The target was MazF, a transcriptional modulator of the MazE/toxin system from Streptomycetaceae: MTPLARGQVWRVQLATKTRAVVIVESDAALEALPGTAVCMMIDETEGAPDTVVTIPLAHPVRGAAVAVDLTALTDKRLRVGEFLGTVDAETMDRISAALRVTLDLT

The starting binder was a 116-residue nanobody: QLQLVESGGGLVQAGGSMRLSCAASGSVLLYKMGWHRQAPGKQRELVAAIWLEFTTYDDSVKGRFTISRDNTKNTVYLQMNSLKVEDTAVYYCARINQFSGKADYWGQGTQVTVSS

Co-folded model of the target and the binder:
């Protein structure tokens, strides 16, 4: 079974519908604290606000990662969903920058 | 209503330098900002853009122009070095919609004239 890793995109069943999410938790934290992963929700509509805290995605899904929309999901919920692929390194750098400003980190 | 006001343009000799400023009426930290230019008889073109710490440049100005900003002053800058006559244009500051790539807001522009 492939380990969960930062940048992976999964389609998961939530309360009323499926959603795409990108894992934003560090690989070190995923290894040290298994059982959950901190994820950022992906808006696949065209309704995401035009700010730097919404990061455009083309692959593996077309949409926007919403930096204020963070949630921890269980390993089980992710793995019963569908793995869609991995976000490229340049886009993950933008996601990291958006998280720093969203959470007021230096 | 966001207002963008450019300044710093003027006449400069080829090989010279100039810094443009774009003062915004409110915070632009959370928005993609850009400098565009329009030469006589030409279409307006994107010259440089800034998205948080990430910058992009048109190939014609790469290595010569630098976009930056000062978030405490709500100001975006364009440092233009090694100016060429073909850089002569009206320069516009814009807030760029990152999904469409089109500007939502424009400044009134500042003229840059590079003489040989």
């Amino acid at each position: 079974m492939t380990p969960l890793a930062r940048g992976q995109v999964w389609r998961v069943q939530l309360a009323t519908k499926t959603r795409a999410v990108v894992i934003v938790e560090s690989d070190a934290a995923l290894e040290a604290l298994p059982g959950t992963a901190v994820c950022m929700m992906i808006d696949e509509t065209e309704g995401a606000p035009d700010t730097v805290v919404t990061i455009p995605l083309a692959h593996p899904v077309r949409g926007a990662a919403v930096a204020v929309d963070l949630t921890a999901l269980t390993d089980k919920r992710l793995r019963v969903g569908e793995f869609l692929g991995t976000v490229d390194a340049e886009t993950m750098d933008r996601i990291s920058a958006a998280l720093r400003v969203t959470l007021d980190l230096t | 209503q966001l207002q963008l006001v450019e300044s710093g343009g003027g006449l400069v000799q080829a090989g010279g330098s100039m810094r443009l400023s774009c003062a915004a009426s409110g915070s632009v930290l959370l928005y993609k900002m850009g400098w565009h230019r329009q030469a006589p008889g030409k279409q307006r073109e994107l010259v440089a853009a800034i998205w948080l710490e990430f910058t992009t440049y048109d190939d014609s100005v790469k290595g010569r122009f630098t976009i930056s900003r000062d978030n405490t002053k709500n100001t975006v800058y364009l440092q233009m070095n090694s100016l060429k006559v073909e850089d002569t244009a009206v320069y516009y500051c814009a807030r760029i919609n990152q999904f469409s790539g089109k500007a939502d807001y424009w400044g009134q522009g500042t003229q840059v004239t590079v003489s040989s």

The site had two parts. A target loop carrying Asp50, Thr51, Val52 and Val53 led into strand residues Thr54 and Pro56, with Ala64 nearby, while a target helix presented Asp93, Arg94, Ala97, Ala98, Arg100 and Val101. Each chain is numbered sequentially, without an antibody scheme, and every substitution was in the binder. All structures and binding effects were computed, so however reasonable they seem, they remain predictions. Each candidate was compared with the parent sequence, the best design up to that point.

The first candidate, Tyr31→Asn + Asn97→Leu, changed a CDR1 residue and a CDR3 residue that both rested against target Asp50. Predicted affinity fell sharply. No reliable bound structure emerged, and the two substitutions could not be judged separately from this result.

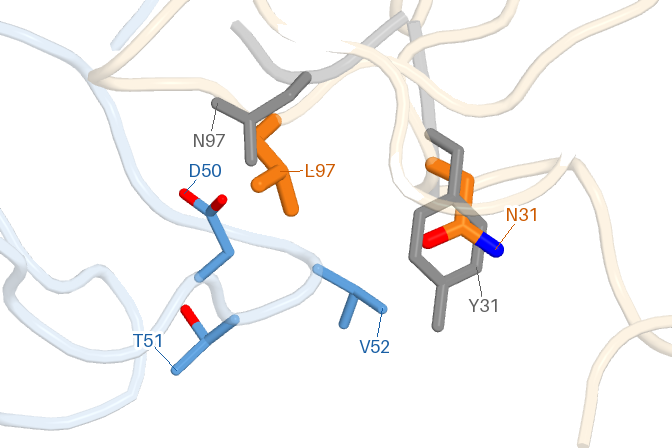
Tyr31→Asn + Asn97→Leu near target Asp50, Thr51 and Val52, with old side chains gray, new ones orange and target residues blue. In every panel, a dashed line is a polar contact in that particular model; the text follows the consensus of the predictions, so the two can differ.

Glu53→Pro + Ser100→Thr replaced the CDR2 glutamate that formed a salt bridge with target Arg100, along with a CDR3 serine that had no stable partner. The pair was predicted to weaken binding greatly, and its placement was uncertain. Proline carries no charge and restricts the backbone, either of which might have contributed.

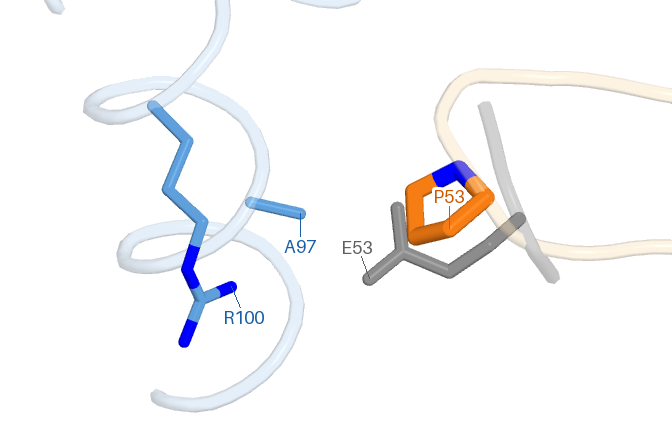
Glu53→Pro beside target Ala97 and Arg100.

Trp51→Gln exchanged a CDR2 ring that lay against target Val52, Ile55 and Arg94. The candidate underperformed in silico. Its contacts could not be assigned, but a polar amide was plausibly a poor match for this largely nonpolar patch.

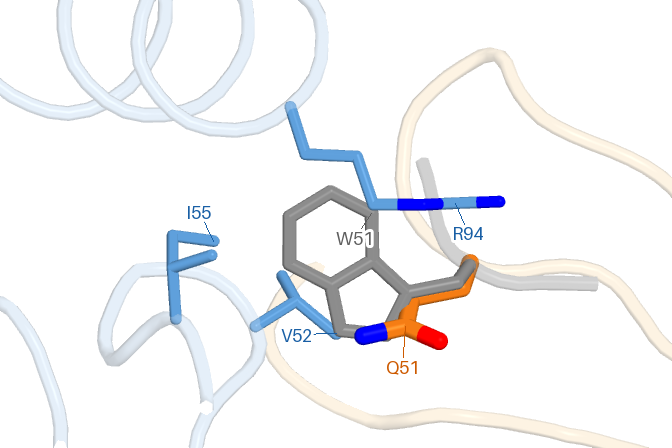
Trp51→Gln among target Val52, Ile55 and Arg94.

In CDR1, Leu30→Tyr altered a residue that touched target Val52 and shared a backbone-to-backbone hydrogen bond with it. The substitution was predicted to be harmless, though it brought no clear gain and was not kept. Tyrosine preserved both interactions and also reached target Val101. The tolerance probably arose because a main-chain bond depends little on the side chain.

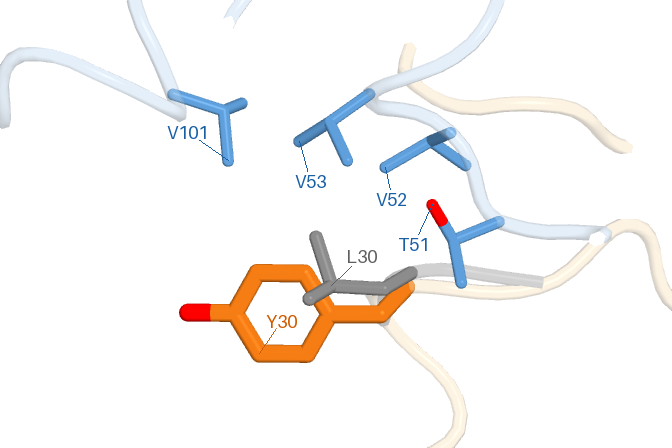
Leu30→Tyr with target Val52, Val53 and Val101.

Asn97→Leu was then tried alone, replacing the CDR3 amide next to target Asp50. Predicted affinity fell, with no dependable model of the complex. A likely reason was that leucine offered the carboxylate no polar partner. The larger loss in the first candidate suggested that Tyr31→Asn had added harm of its own.

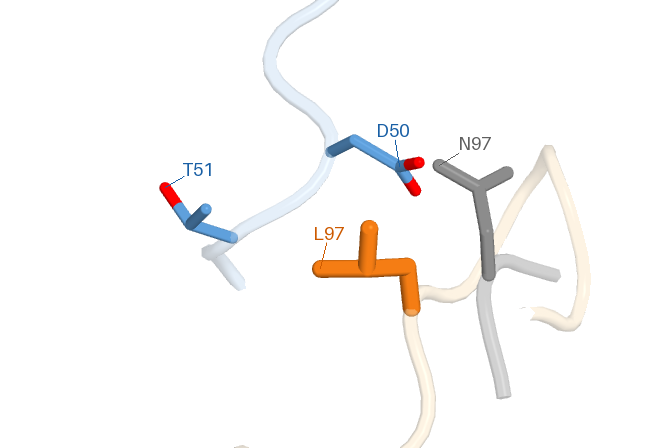
Asn97→Leu next to target Asp50 and Thr51.

Tyr31→Arg + Trp51→Tyr + Leu52→Phe + Phe99→Tyr involved all three CDRs. Binder Tyr31 had contacted target Asp50, and Trp51 the patch around target Ile55. Leu52 had nestled against target Val52, Ala97 and Val101, and Phe99 against target Asp50, Pro56 and Ala64. The combination was predicted to be very harmful. Crowding by the larger residues at binder positions 52 and 99 was possible, but no trustworthy structure was available to show it.

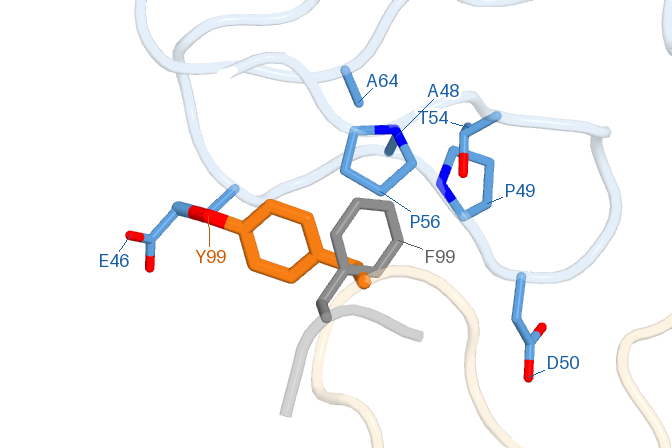
Phe99→Tyr near target Asp50, Pro56 and Ala64.

Leu52→Tyr + Gln98→Arg changed that same leucine and a CDR3 glutamine. The glutamine had hydrogen-bonded to target Asp50 through its own backbone, bonded to the backbone of target Thr51 and Thr54, and leaned on Pro56. This candidate underperformed badly in silico and could not be placed with confidence. Both replacements were larger, and either may have outgrown its space.

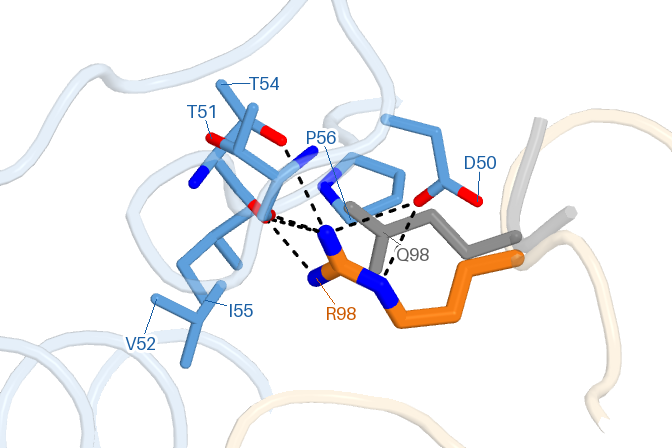
Gln98→Arg with target Asp50, Thr51, Thr54 and Pro56.

Glu53→Trp + Gln98→Val replaced the partner of target Arg100 and the amide bonded to the target backbone. A steep drop in predicted affinity followed. The new contacts were unresolved, although tryptophan cannot form a salt bridge and valine's side chain cannot hydrogen-bond, so both polar attachments were probably compromised.

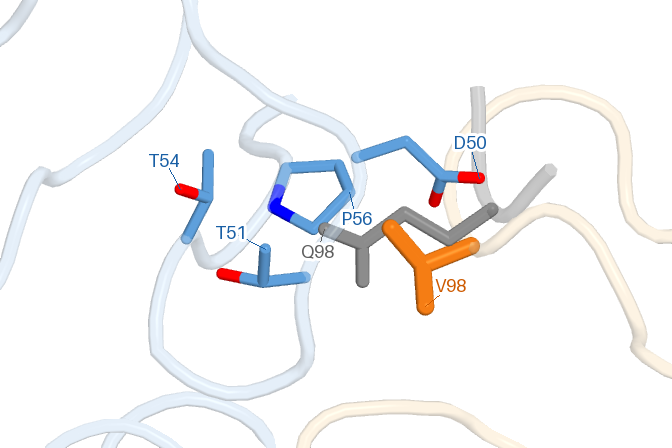
Gln98→Val beside target Asp50, Thr51, Thr54 and Pro56.

Lys32→Leu changed a CDR1 residue that only grazed target Val52. It was predicted to strengthen binding, and this candidate became the parent sequence. Leucine made the same marginal contact, so the contacts did not explain the gain.

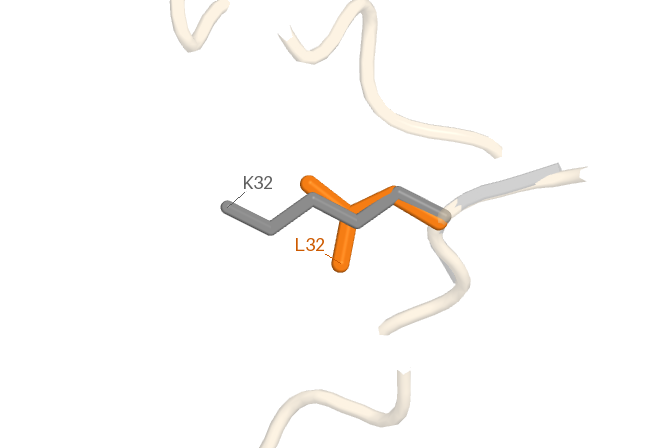
Lys32→Leu, with no target residue close enough to be drawn.

Next came Glu53→Asp + Phe54→Leu + Ile96→Val + Asn97→Phe. In CDR2, Glu53 had paired with target Arg100, and Phe54 had covered target Asp93, Arg94 and Ala97. In CDR3, Ile96 had brushed target Asp50 and Asn97 had rested on it. Predicted binding was much weaker, with no settled arrangement. Shorter side chains may have reached the helix poorly, and phenylalanine at binder position 97 may have suited the acid no better than leucine had.

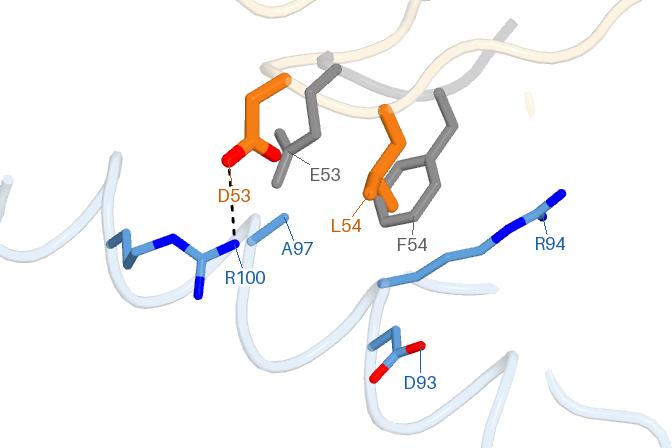
Glu53→Asp + Phe54→Leu facing target Asp93, Arg94, Ala97 and Arg100.

Leu29→Phe + Leu52→Gly + Gln98→Thr + Ser100→Thr mixed peripheral and central positions. Leu29 in CDR1 had skimmed target Val52 and Val101, and Ser100 had no steady contact. Leu52 had pressed on target Val52 and Ala97, while Gln98 held the target backbone. The set was predicted to weaken binding severely. Its geometry was unclear, but glycine presumably gave up nonpolar packing, and threonine may have lacked the amide's reach.

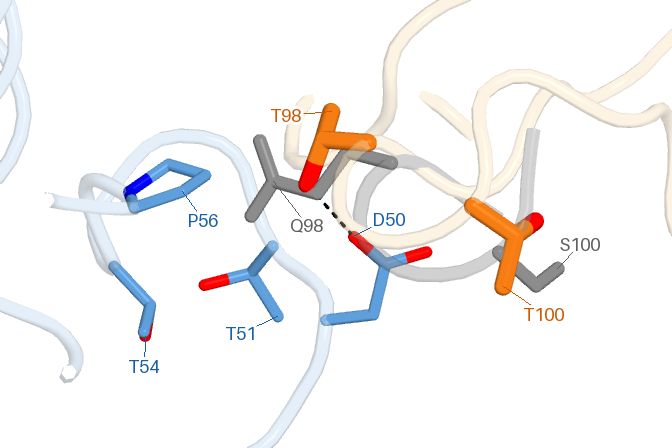
Gln98→Thr + Ser100→Thr near target Asp50, Thr51, Thr54 and Pro56.

Leu29→Met + Leu30→Tyr + Trp51→Ala + Asp104→His changed both CDR1 leucines near target Val52 and Val101, the tryptophan on target Val52, Ile55 and Arg94, and a CDR3 aspartate close to the like charge of target Asp50. Predicted affinity rose, and all four substitutions entered the parent sequence.

Met29 remained peripheral, while Tyr30 kept the backbone bond and lay against target Val53 and Val101. Ala51 touched only target Val52, and His104 had no stable partner. Elsewhere, binder Glu53 gained contact with target Ala97, and binder Asn97 hydrogen-bonded to target Asp50. Relief of charge repulsion was a plausible contributor, though it was never isolated. The large ring at binder position 51 was dispensable in this setting, so glutamine's earlier trouble may have been its polarity.

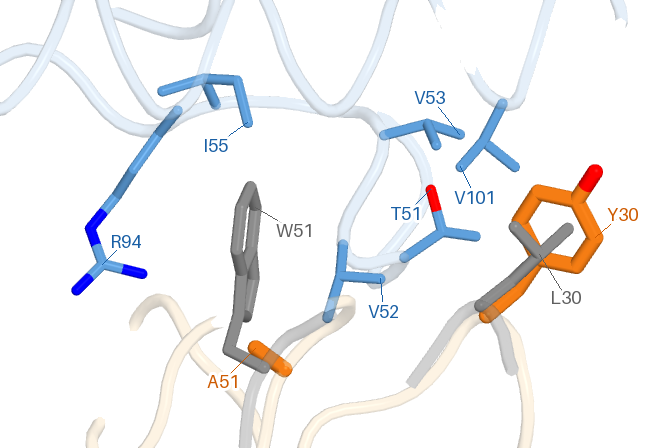
Leu30→Tyr + Trp51→Ala with target Val52, Val53, Ile55, Arg94 and Val101.

Gln98→Phe altered only the residue bonded to target Asp50, Thr51 and Thr54. It was predicted to be highly damaging and gave no credible bound arrangement. A bulky ring without hydrogen-bonding groups probably could not stand in for the amide against the target backbone.

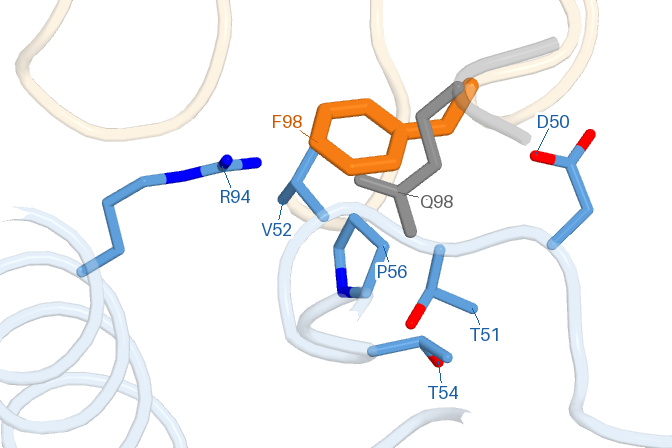
Gln98→Phe among target Asp50, Thr51, Thr54 and Pro56.

Leu52→Tyr + Phe99→Lys replaced the leucine now contacting target Val52, Ala97, Ala98 and Val101, and the ring on target Asp50, Pro56 and Ala64. In silico, the candidate underperformed by a wide margin. With its contacts undetermined, excess bulk at the first position and a charge against nonpolar surface at the second were both possible causes.

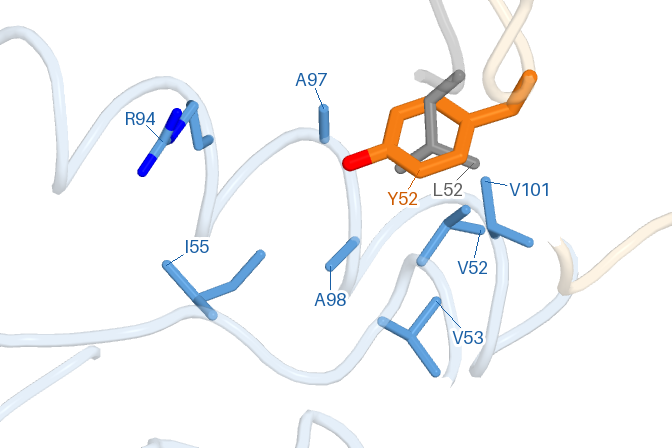
Leu52→Tyr beside target Val52, Ala97, Ala98 and Val101.

Gln98→Asn + Phe99→Ile shortened the amide at target Thr51 and Thr54 and replaced the neighboring ring over target Pro56 and Ala64. Predicted affinity fell. Asn98 retained the hydrogen bonds and touched target Thr51, but Ile99 scarcely reached target Pro56. Target Asp50 gained a salt bridge with binder Arg95 and lost its hydrogen bond with binder Asn97. The missing aromatic packing seemed the likeliest cost.

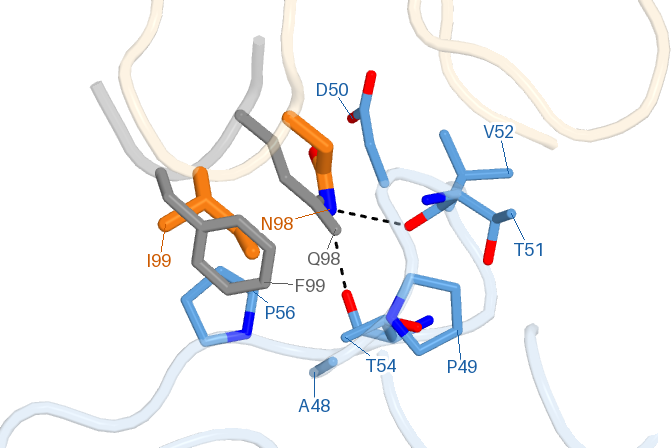
Gln98→Asn + Phe99→Ile near target Asp50, Thr51, Thr54 and Pro56.

Ile96→Leu + Gln98→Asn combined the same shortening with a change to a residue at the fringe of target Asp50. This candidate outperformed the parent sequence in silico and replaced it. Leu96 stayed marginal, while Asn98 kept the hydrogen bonds and settled against target Thr51 and Val52. Binder Leu52 gained contact with target Val53, Phe99 reached target Thr54, and His104 hydrogen-bonded to target Asp50, against which Asn97 no longer packed. The shorter amide may have allowed a closer fit, although neither substitution was tested alone. The result also cast further suspicion on Phe99→Ile.

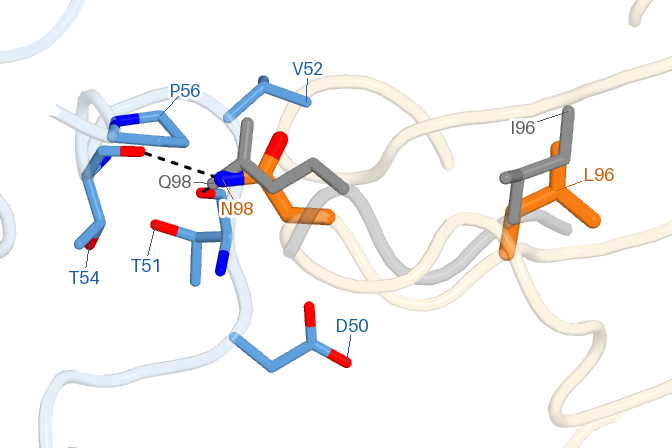
Ile96→Leu + Gln98→Asn with target Asp50, Thr51, Val52 and Thr54.

Tyr30→Ile + Leu52→Tyr changed the CDR1 ring on target Val53 and Val101 and the leucine lodged between the target's loop and helix. The pair was predicted to weaken binding drastically. Ile30 kept the backbone bond but packed against target Thr51. Tyr52 retained most of leucine's contacts and hydrogen-bonded to the backbone of target Val52 and Arg94, and binder Arg95 gained bonds to target Asp50. However, Glu53 lost contact with target Ala97, as did Phe99 with target Ala64. The larger ring may have shifted the binder at a cost that the new bonds did not repay, though Ile30 may also have contributed.

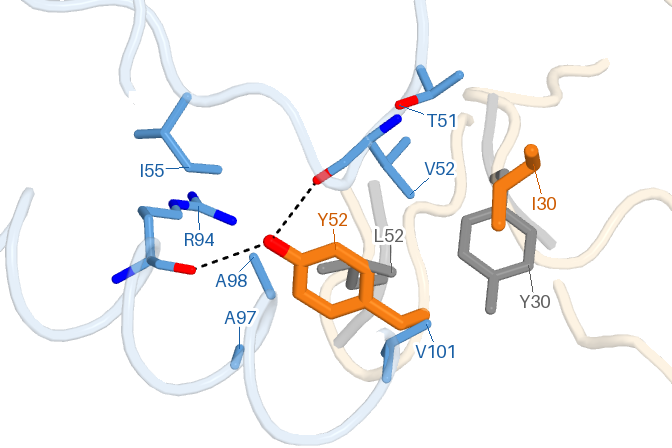
Tyr30→Ile + Leu52→Tyr among target Thr51, Val52, Arg94, Ala97 and Val101.

The best design overall carried Leu29→Met + Leu30→Tyr + Lys32→Leu + Trp51→Ala + Ile96→Leu + Gln98→Asn + Asp104→His. It far outperformed the starting binder in silico, with moderate confidence in its modelled interface. Its sequence was: QLQLVESGGGLVQAGGSMRLSCAASGSVMYYLMGWHRQAPGKQRELVAAIALEFTTYDDSVKGRFTISRDNTKNTVYLQMNSLKVEDTAVYYCARLNNFSGKAHYWGQGTQVTVSS

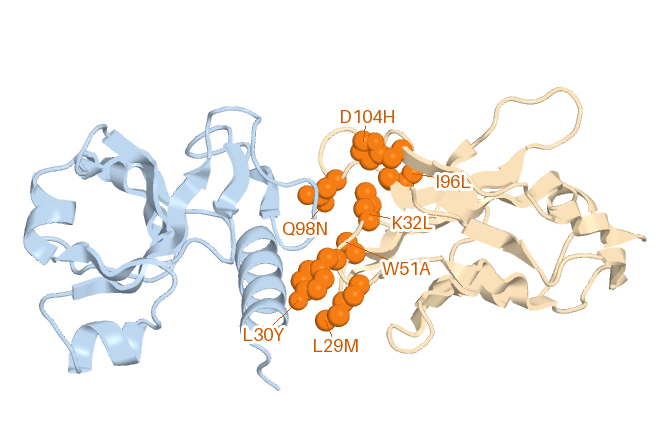
The final complex, with the target pale blue, the binder pale orange and side chains that differ from the start as orange spheres.

Along the target helix, the predictions favored a binder with leucine at position 52 bridging to the loop's valines, glutamate at 53 pairing with target Arg100, and phenylalanine at 54 covering target Arg94 and Ala97. Every candidate that altered these underperformed, though always with other substitutions present. In CDR1, position 30 supplied a backbone bond to target Val52 and accepted leucine or tyrosine, Met29 ended up against target Val101, and leucine was preferred to lysine at 32 for reasons unknown.

Along the target loop and strands, the predictions favored an amide at binder position 98, phenylalanine at 99, and polar, nonacidic neighbors for target Asp50, such as Asn97 and His104. Binder position 51 could be as small as alanine, at least alongside its companion substitutions. The predictions argued against glutamine there, nonpolar residues at 97 or 98, and, more tentatively, aromatic residues or glycine at 52 and loss of the rings at 31 and 99.